# Substitutions in a minibinder against a MepB family protein

The target is a MepB family protein from Maribacter.

Target sequence: MDFLKTQITFLKSIQLELSNIIRNKESAAYEACSFRIDNHKIISRKSKITPKKIGQFVAIWKRNKEQITTPHTQEDNFNYFMILCEKEEKTGLFIFPKEILIQKNIISTSKKEGKRGIRIYPSWDSPTSPLALKTQEWQLHYFTLLPAKTTEKKYYQKLFTHK

Starting binder sequence: GAYDKLERLFKKLGVNGKEVARVARKFFRNIQNGDDDDEIKRTYEELRKANRKYLQTRADIYILLQMLEGDDEF

The predicted pose of the binder on its target:
Amino acid sequence: MDFLKTQITFLKSIQLELSNIIRNKESAAYEACSFRIDNHKIISRKSKITPKKIGQFVAIWKRNKEQITTPHTQEDNFNYFMILCEKEEKTGLFIFPKEILIQKNIISTSKKEGKRGIRIYPSWDSPTSPLALKTQEWQLHYFTLLPAKTTEKKYYQKLFTHK
Amino acid sequence: GAYDKLERLFKKLGVNGKEVARVARKFFRNIQNGDDDDEIKRTYEELRKANRKYLQTRADIYILLQMLEGDDEF
Repeated sequence: MDFLKTQITFLKSIQLELSNIIRNKESAAYEACSFRIDNHKIISRKSKITPKKIGQFVAIWKRNKEQITTPHTQEDNFNYFMILCEKEEKTGLFIFPKEILIQKNIISTSKKEGKRGIRIYPSWDSPTSPLALKTQEWQLHYFTLLPAKTTEKKYYQKLFTHK
Repeated sequence: GAYDKLERLFKKLGVNGKEVARVARKFFRNIQNGDDDDEIKRTYEELRKANRKYLQTRADIYILLQMLEGDDEF
């Protein structure tokens, strides 16, 4: 089993490496880990296809001091969520900066609790409900079908080397 | 399936909630009766453990609902 192989391959294609890999055994089904790309801290997951509902699902919780699964918070020290998605022969990456996660209430703020899992809609999924379509619309701004195009590679190379 | 799991989690939440209520009454009685600090501490820790089980079951329900519905509003 090639844990993080896709992410490593993508990063090598833009001359970057990941470091400080910390694996979360309790959420191994979603390949939960964190790592660094240069000075950026990444929370990484792999989503799962849900058989009876269009799209995918990913658990994004952490354990608090009392060992309860809880959403991440705006105070947590990370810069991006990276979500690997696969279906059949298609592969893609969502790379969400922390600010969109705050805006969409995926991570907790002082005003509202975030989420422990989210539905994810890669470009190859065609949800039909208005809510799912709205969710897919904003999510796709952060989605890259792999292998990435040259313009996408240049964008992420600049993003991850920027201080 | 997932719906069977959800039903089991809601049943478990009910059981956990009854236990929290039971232990909370014990803790409150200990305070009212002026029990010593060791007994109050013991029942407080029992209450914390019961509450943790309840909160974790509620979290498991949230995770499953978010998978099934795509919403966290319940």

All structures and binding outcomes described here come from prediction, and none has been measured.

## Q66Y+M67Q

Q66Y+M67Q leaves the binder's predicted hold on the target far looser than that of the starting design, which remains the template, the best design so far. In the binder's second helix, Gln66 hydrogen-bonds to the backbone of target Arg116 and Gly117, while Met67 rests against target Thr50 and Phe57. The variant cannot be placed reliably on the target, and the loss cannot be assigned to either substitution.

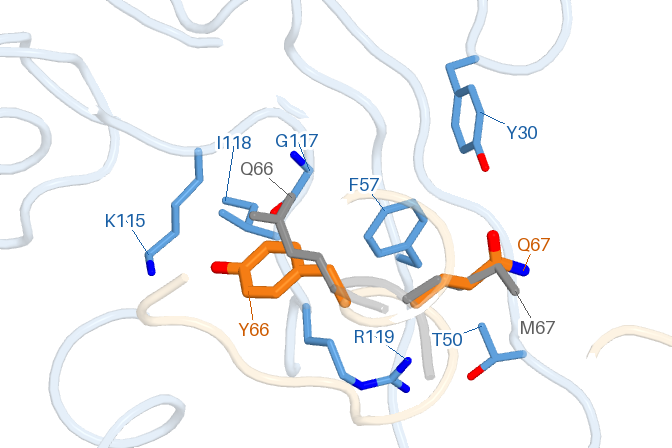
Q66Y+M67Q overlaid on the template's pose, with old side chains in gray, new ones in orange, and target residues including Thr50, Phe57 and Gly117 in blue. The close-ups each come from a single predicted structure, whose polar contacts are dashed; a bond that most other predictions lack is treated as absent in the text.

## D71E+D72N

D71E+D72N appears to impair predicted binding severely and is discarded. Both aspartates lie in the binder's C-terminal loop, where Asp71 grazes target Leu131 and Asp72 grazes target Lys115. Lengthening one acid and neutralizing the other leaves no dependable binding mode, a result that such faint contacts do not explain.

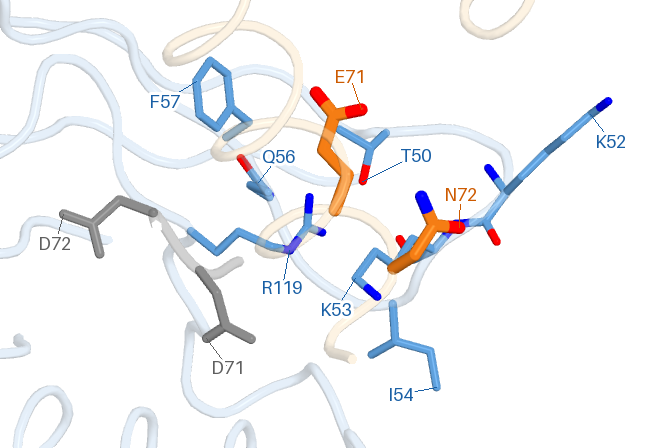
D71E+D72N overlaid on the template's pose, near target Lys53, Phe57 and Arg119.

## Q66Y

With Q66Y alone, predicted affinity is greatly worsened, and the template stands. Binder Gln66 lies against target Lys115 while bonding to the adjoining backbone, whereas the tyrosine variant finds no settled position. A bulky ring probably fits poorly so close to the target's main chain. This substitution could by itself account for the outcome of Q66Y+M67Q.

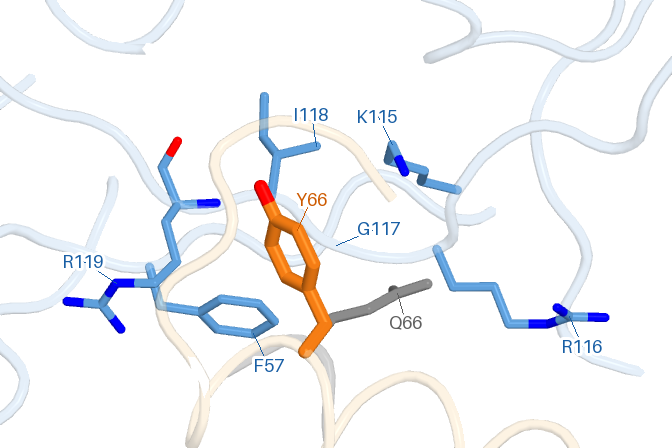
Q66Y superimposed on the template's pose, beside target Lys115, Arg116 and Gly117.

## R52P+Q66H

The R52P+Q66H variant loses much of its predicted affinity and is set aside. Binder Arg52, in the second helix, contacts target Ile68 in the template, but the variant's contacts are too uncertain to describe. Proline may distort the helix, and histidine again puts a ring at position 66, so either could be responsible.

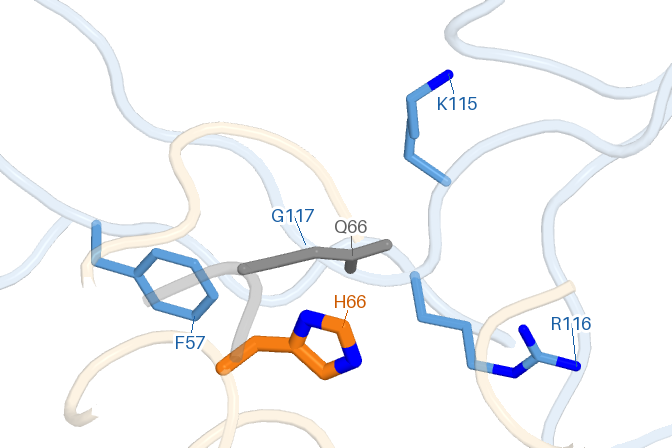
The Q66H substitution, with target Phe57, Lys115, Arg116 and Gly117.

## M67Y

When introduced into the binder, M67Y improves predicted binding, and this variant becomes the template. Like methionine, Tyr67 lies against target Thr50 and Phe57 and bonds through its backbone to target Arg119. The binder shifts, so that its Glu69 gains a salt bridge with target Lys115 and its Gln56 loses a hydrogen bond to target Arg63. An aromatic ring may complement Phe57 better than a flexible chain does, although the shift could also contribute.

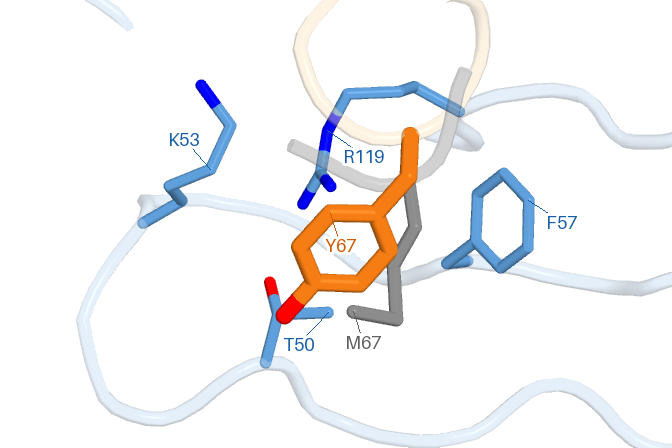
M67Y among target Thr50, Lys53, Phe57 and Arg119.

## Q56K+Q66N

If Q56K+Q66N is introduced, binding is expected to weaken sharply, so the template keeps both glutamines. Binder Gln56, in the second helix, hydrogen-bonds to the side chain and backbone of target Thr69. Lysine cannot accept a hydrogen bond as the amide can, and asparagine shortens the reach of position 66 toward the target backbone. Both explanations are tentative, since no reliable complex emerges.

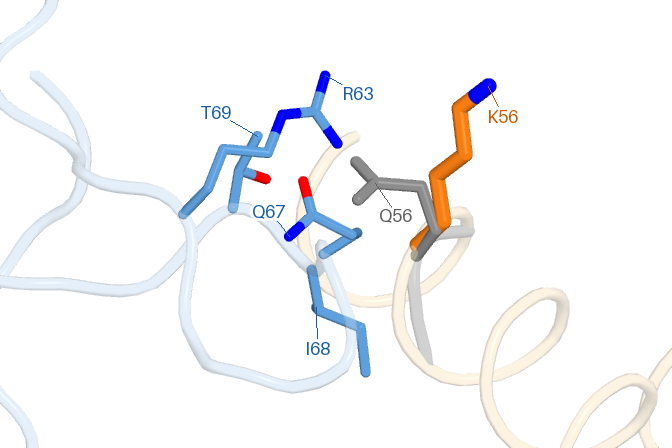
Q56K overlaid on the template's pose, with target Arg63, Ile68 and Thr69.

## I63F+Q66D

I63F+Q66D leaves the modelled hold on the target tighter, and both substitutions join M67Y in the template. Binder Ile63, in the second helix, touches target Phe57 and Arg116. Phe63 keeps these and extends to target Ala59, Trp61 and Gly117, plausibly filling a partly aromatic surface more completely.

Binder Asp66 preserves the hydrogen bonds to the backbone of target Arg116 and Gly117, and now rests on Gly117 instead of Lys115. A carboxylate may suit this basic segment, but the pair does not reveal each substitution's share of the gain.

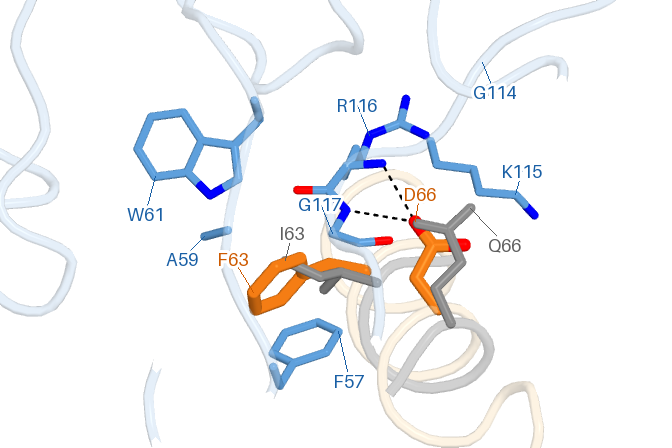
I63F+Q66D with target Phe57, Ala59, Trp61, Arg116 and Gly117.

## F63L+Y67M

F63L+Y67M appears to impair computed binding and is not retained. Binder Leu63 still reaches target Phe57, Trp61 and Arg116, but not Ala59 or Gly117. Binder Met67 stays on target Phe57 but loses Thr50, along with a backbone hydrogen bond to target Lys53. Exchanging both rings for smaller side chains thins the packing, which is the likely cause.

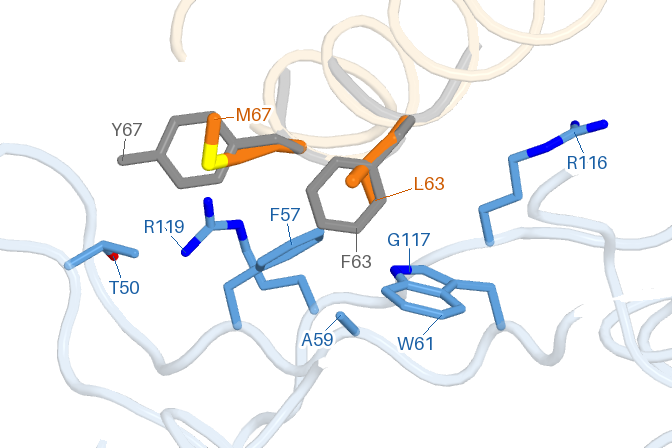
F63L+Y67M against target Thr50, Phe57, Ala59 and Trp61.

## D66N+Y67V

For D66N+Y67V, predicted affinity is much worse, and the template is unchanged. Asparagine removes the charge of binder Asp66 beside the target's basic loop. Valine, short and poorly suited to helices, is unlikely to span target Thr50 and Phe57 as Tyr67 does. The variant has no trustworthy placement from which to judge either effect.

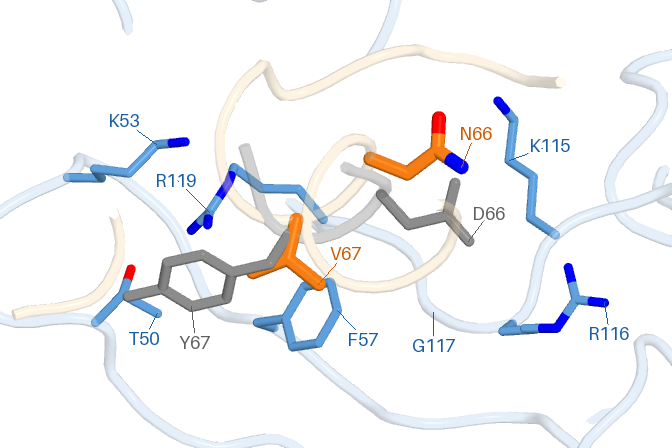
D66N+Y67V superimposed on the template's pose, with target Thr50, Phe57, Arg116 and Gly117.

## D71E

The D71E variant roughly keeps its predicted affinity and does not replace the template. Binder Asp71 only brushes target Lys53, whereas Glu71 settles against target Ser129 and Ala132, with no evident benefit. This tolerance casts some suspicion on D72N in the earlier D71E+D72N pair, although the template has changed since then.

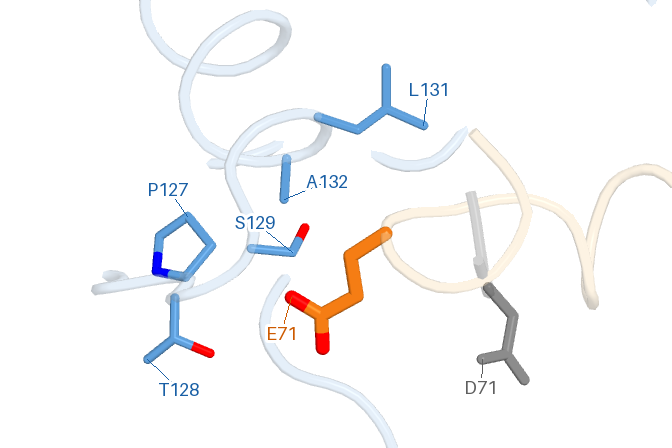
D71E with the earlier binder overlaid on the new pose, near target Ser129, Leu131 and Ala132.

## Q56M+Y67W

When introduced into the template, Q56M+Y67W strongly impairs predicted binding and is dropped. Binder Met56 gives up glutamine's hydrogen bonds to target Thr69 and scarcely reaches target Ile68. Binder Trp67 retains the packing against target Thr50 and Phe57 but not the backbone bond to Lys53, and binder Phe63 loses touch with target Gly117. The missing polar contacts at position 56 are a plausible cause, though tryptophan's bulk may also matter.

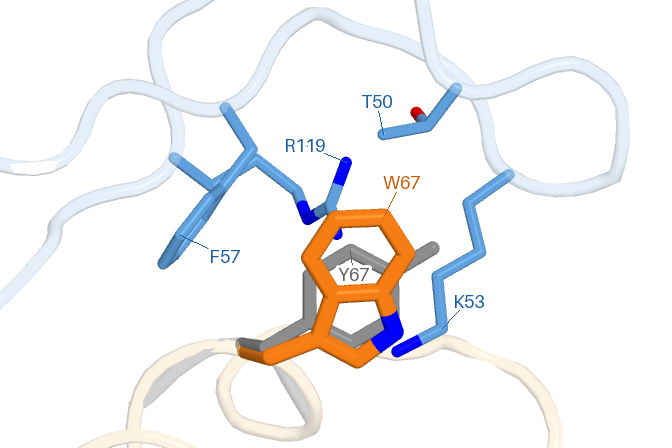
The Y67W substitution beside target Thr50, Lys53, Phe57 and Arg119.

## D66S+D72L

If D66S+D72L is introduced, binding is predicted to weaken greatly, so both aspartates stay. In the template, Asp66 bonds to the backbone of target Arg116 and Gly117, and Asp72 to target Ser129. Serine may be too short for the first role, and leucine's side chain cannot fill the second. The variant, which also carries less negative charge toward a basic surface, adopts no well-defined binding mode.

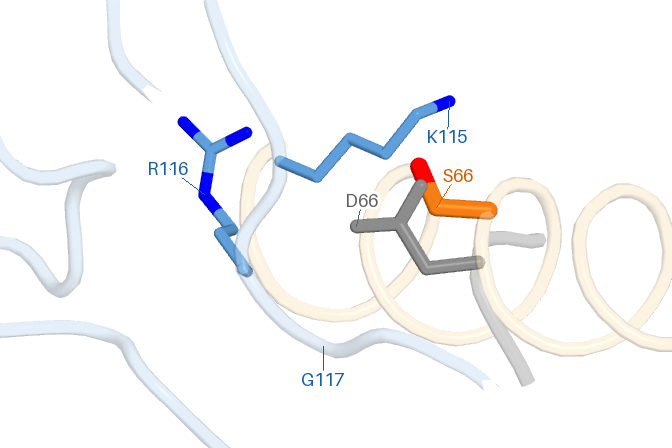
D66S overlaid on the template's pose, beside target Lys115, Arg116 and Gly117.

## F63I

F63I leaves the predicted hold looser, and the template keeps phenylalanine. Binder Ile63 contacts target Trp61 and Arg116 but no longer Phe57, Ala59 or Gly117. Because Asp66 is still present, this reversion isolates position 63 and shows that the ring contributes in its own right, probably through its broader coverage.

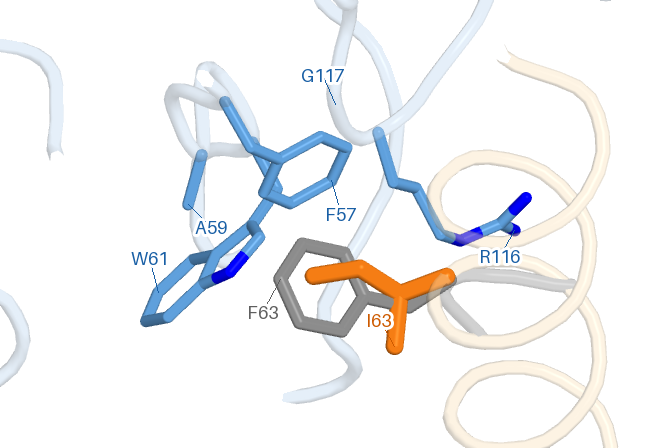
F63I with target Phe57, Ala59, Trp61, Arg116 and Gly117.

## R52F+F63L

R52F+F63L appears to have little effect on predicted binding and is not carried forward. Binder Phe52 trades arginine's salt bridge with target Glu66 for packing against target Gln67 and Ile68, while Leu63 again falls short of target Ala59 and Gly117. Target Lys53 gains contact with binder Tyr67 but loses its bond to the backbone of binder Leu68. The new packing at position 52 may offset a cost at 63, but neither substitution is tested alone.

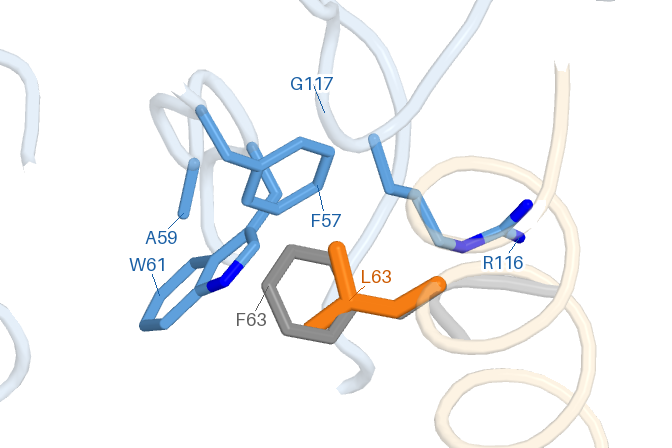
The F63L substitution among target Phe57, Ala59, Trp61 and Arg116.

## D71Q+D72M

With D71Q+D72M, computed affinity is worsened, and the template keeps its acidic loop. Binder Gln71, like the aspartate, makes only glancing contact, and Met72 loses the hydrogen bond to target Ser129 without finding a stable partner. Binder Ala59 also parts from target Arg116, and binder Tyr67 from target Thr50 and Arg119. The loop may therefore help to seat the neighboring helix.

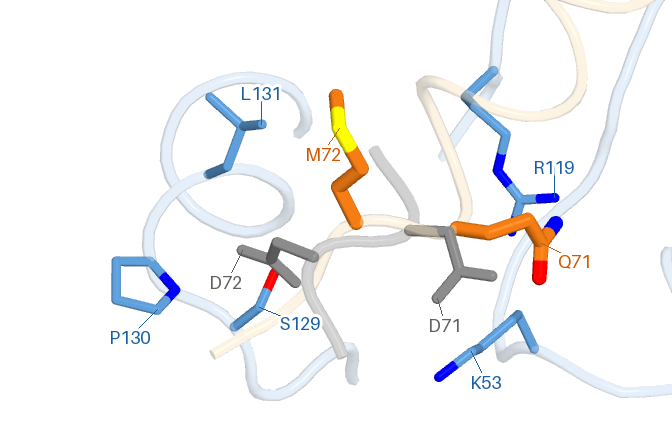
D71Q+D72M near target Lys53, Arg119, Ser129 and Leu131.

## Y67F

The Y67F variant keeps about the same predicted affinity, and tyrosine remains in the template. Binder Phe67 preserves the packing against target Thr50 and Phe57 and the backbone bond to Arg119, though not that to Lys53. The hydroxyl thus seems dispensable, which points to the ring as the useful feature of Tyr67.

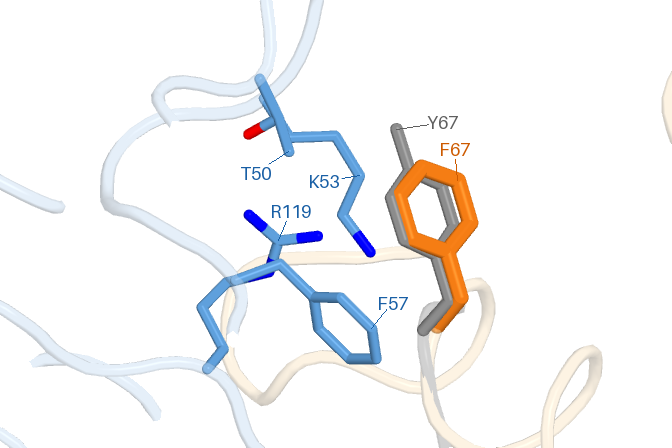
Y67F with target Thr50, Lys53, Phe57 and Arg119.

## A59Q

When introduced into the second helix, A59Q impairs modelled binding and is rejected. Binder Ala59 sits against target Arg116, whereas Gln59 hydrogen-bonds to that residue and reaches target Ile68 and Thr69. These added contacts do not explain the loss. One possibility is that confining a larger polar side chain here costs more than its interactions return.

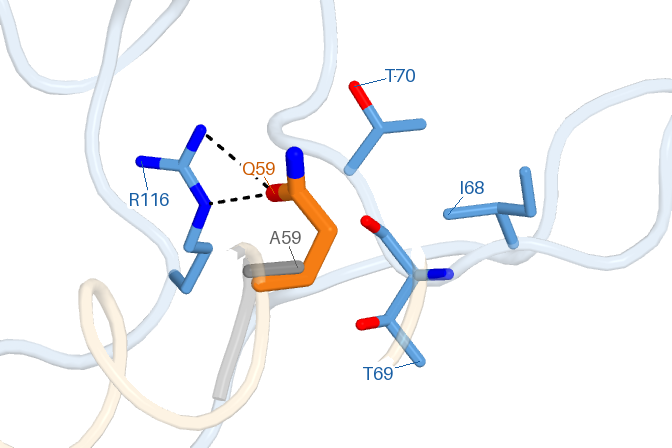
A59Q beside target Ile68, Thr69 and Arg116.

## E69F+G70E

If E69F+G70E is introduced, binding is expected to improve, and this variant becomes the template. At the end of the second helix, Phe69 only skims target Lys53, much as Glu69 does. In the adjoining loop, Gly70 has no lasting contact, but Glu70 forms a salt bridge with target Lys115, bonds to the backbone of target Arg119, and bonds through its own backbone to target Lys53.

Nearby, binder Asp71 gains a hydrogen bond to target Tyr121, and Asp72 a salt bridge with target Lys53. Binder Asp66 exchanges its bonds to the target backbone for contact with target Phe57, and binder Tyr62 leaves target Arg116. The contacts suggest that an acid at position 70 suits this basic patch, but its effect is not separated from that of Phe69.

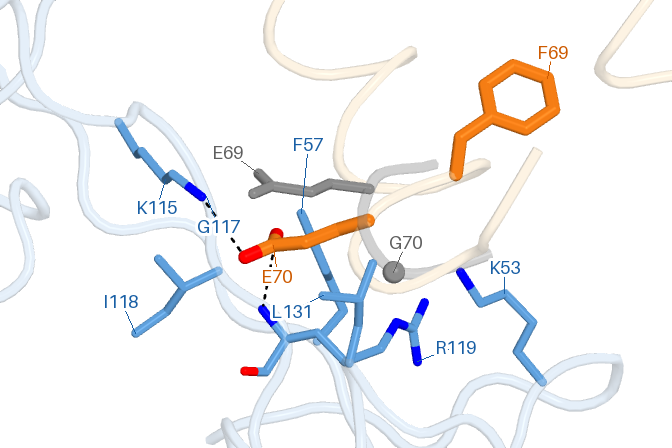
E69F+G70E with target Lys53, Phe57, Lys115 and Arg119.

## M67Y+I63F+Q66D+E69F+G70E

The best design overall combines these substitutions. It is predicted to bind far better than the starting design, and its interface is modelled with confidence.

Final binder sequence: GAYDKLERLFKKLGVNGKEVARVARKFFRNIQNGDDDDEIKRTYEELRKANRKYLQTRADIYFLLDYLFEDDEF

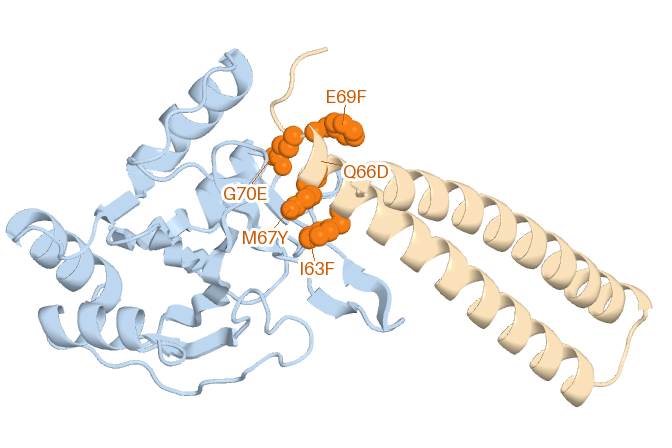
The whole final complex, with the target in pale blue, the binder in pale orange, and side chains that differ from the start as orange spheres.

## What the predictions favor

The predictions favor a helix that presents aromatic side chains at binder positions 63 and 67, both meeting target Phe57. Phenylalanine at 63 also covers target Ala59, Trp61, Arg116 and Gly117 and outperforms isoleucine, while leucine breaks even only alongside R52F. At 67, tyrosine improves on methionine, and phenylalanine serves about as well as tyrosine. Glutamine, valine and tryptophan there occur only in pairs, all of which fare badly.

Earlier in the helix, the favored residues are a small alanine at 59, facing target Arg116, and glutamine at 56, bonding to target Thr69 and Arg63. Binder Leu55 rests on target Ile68, and binder Arg48 and Arg52 pair with target Glu66, although the Arg52 salt bridge appears replaceable.

Toward the C-terminus, the predictions favor acidic residues. Binder Glu70 and Asp72 pair with target Lys115 and Lys53, and Asp71 bonds to target Tyr121 and Thr135, though most evidence here comes from paired substitutions. Position 66 accommodates glutamine or aspartate, and its bonds to the target backbone seem dispensable once the loop is engaged.

The clearest substitutions to avoid are tyrosine at 66, glutamine at 59 and a return to isoleucine at 63. With less certainty, the predictions also disfavor histidine, asparagine or serine at 66, proline at 52, replacement of Gln56, and removal of the charge at 72.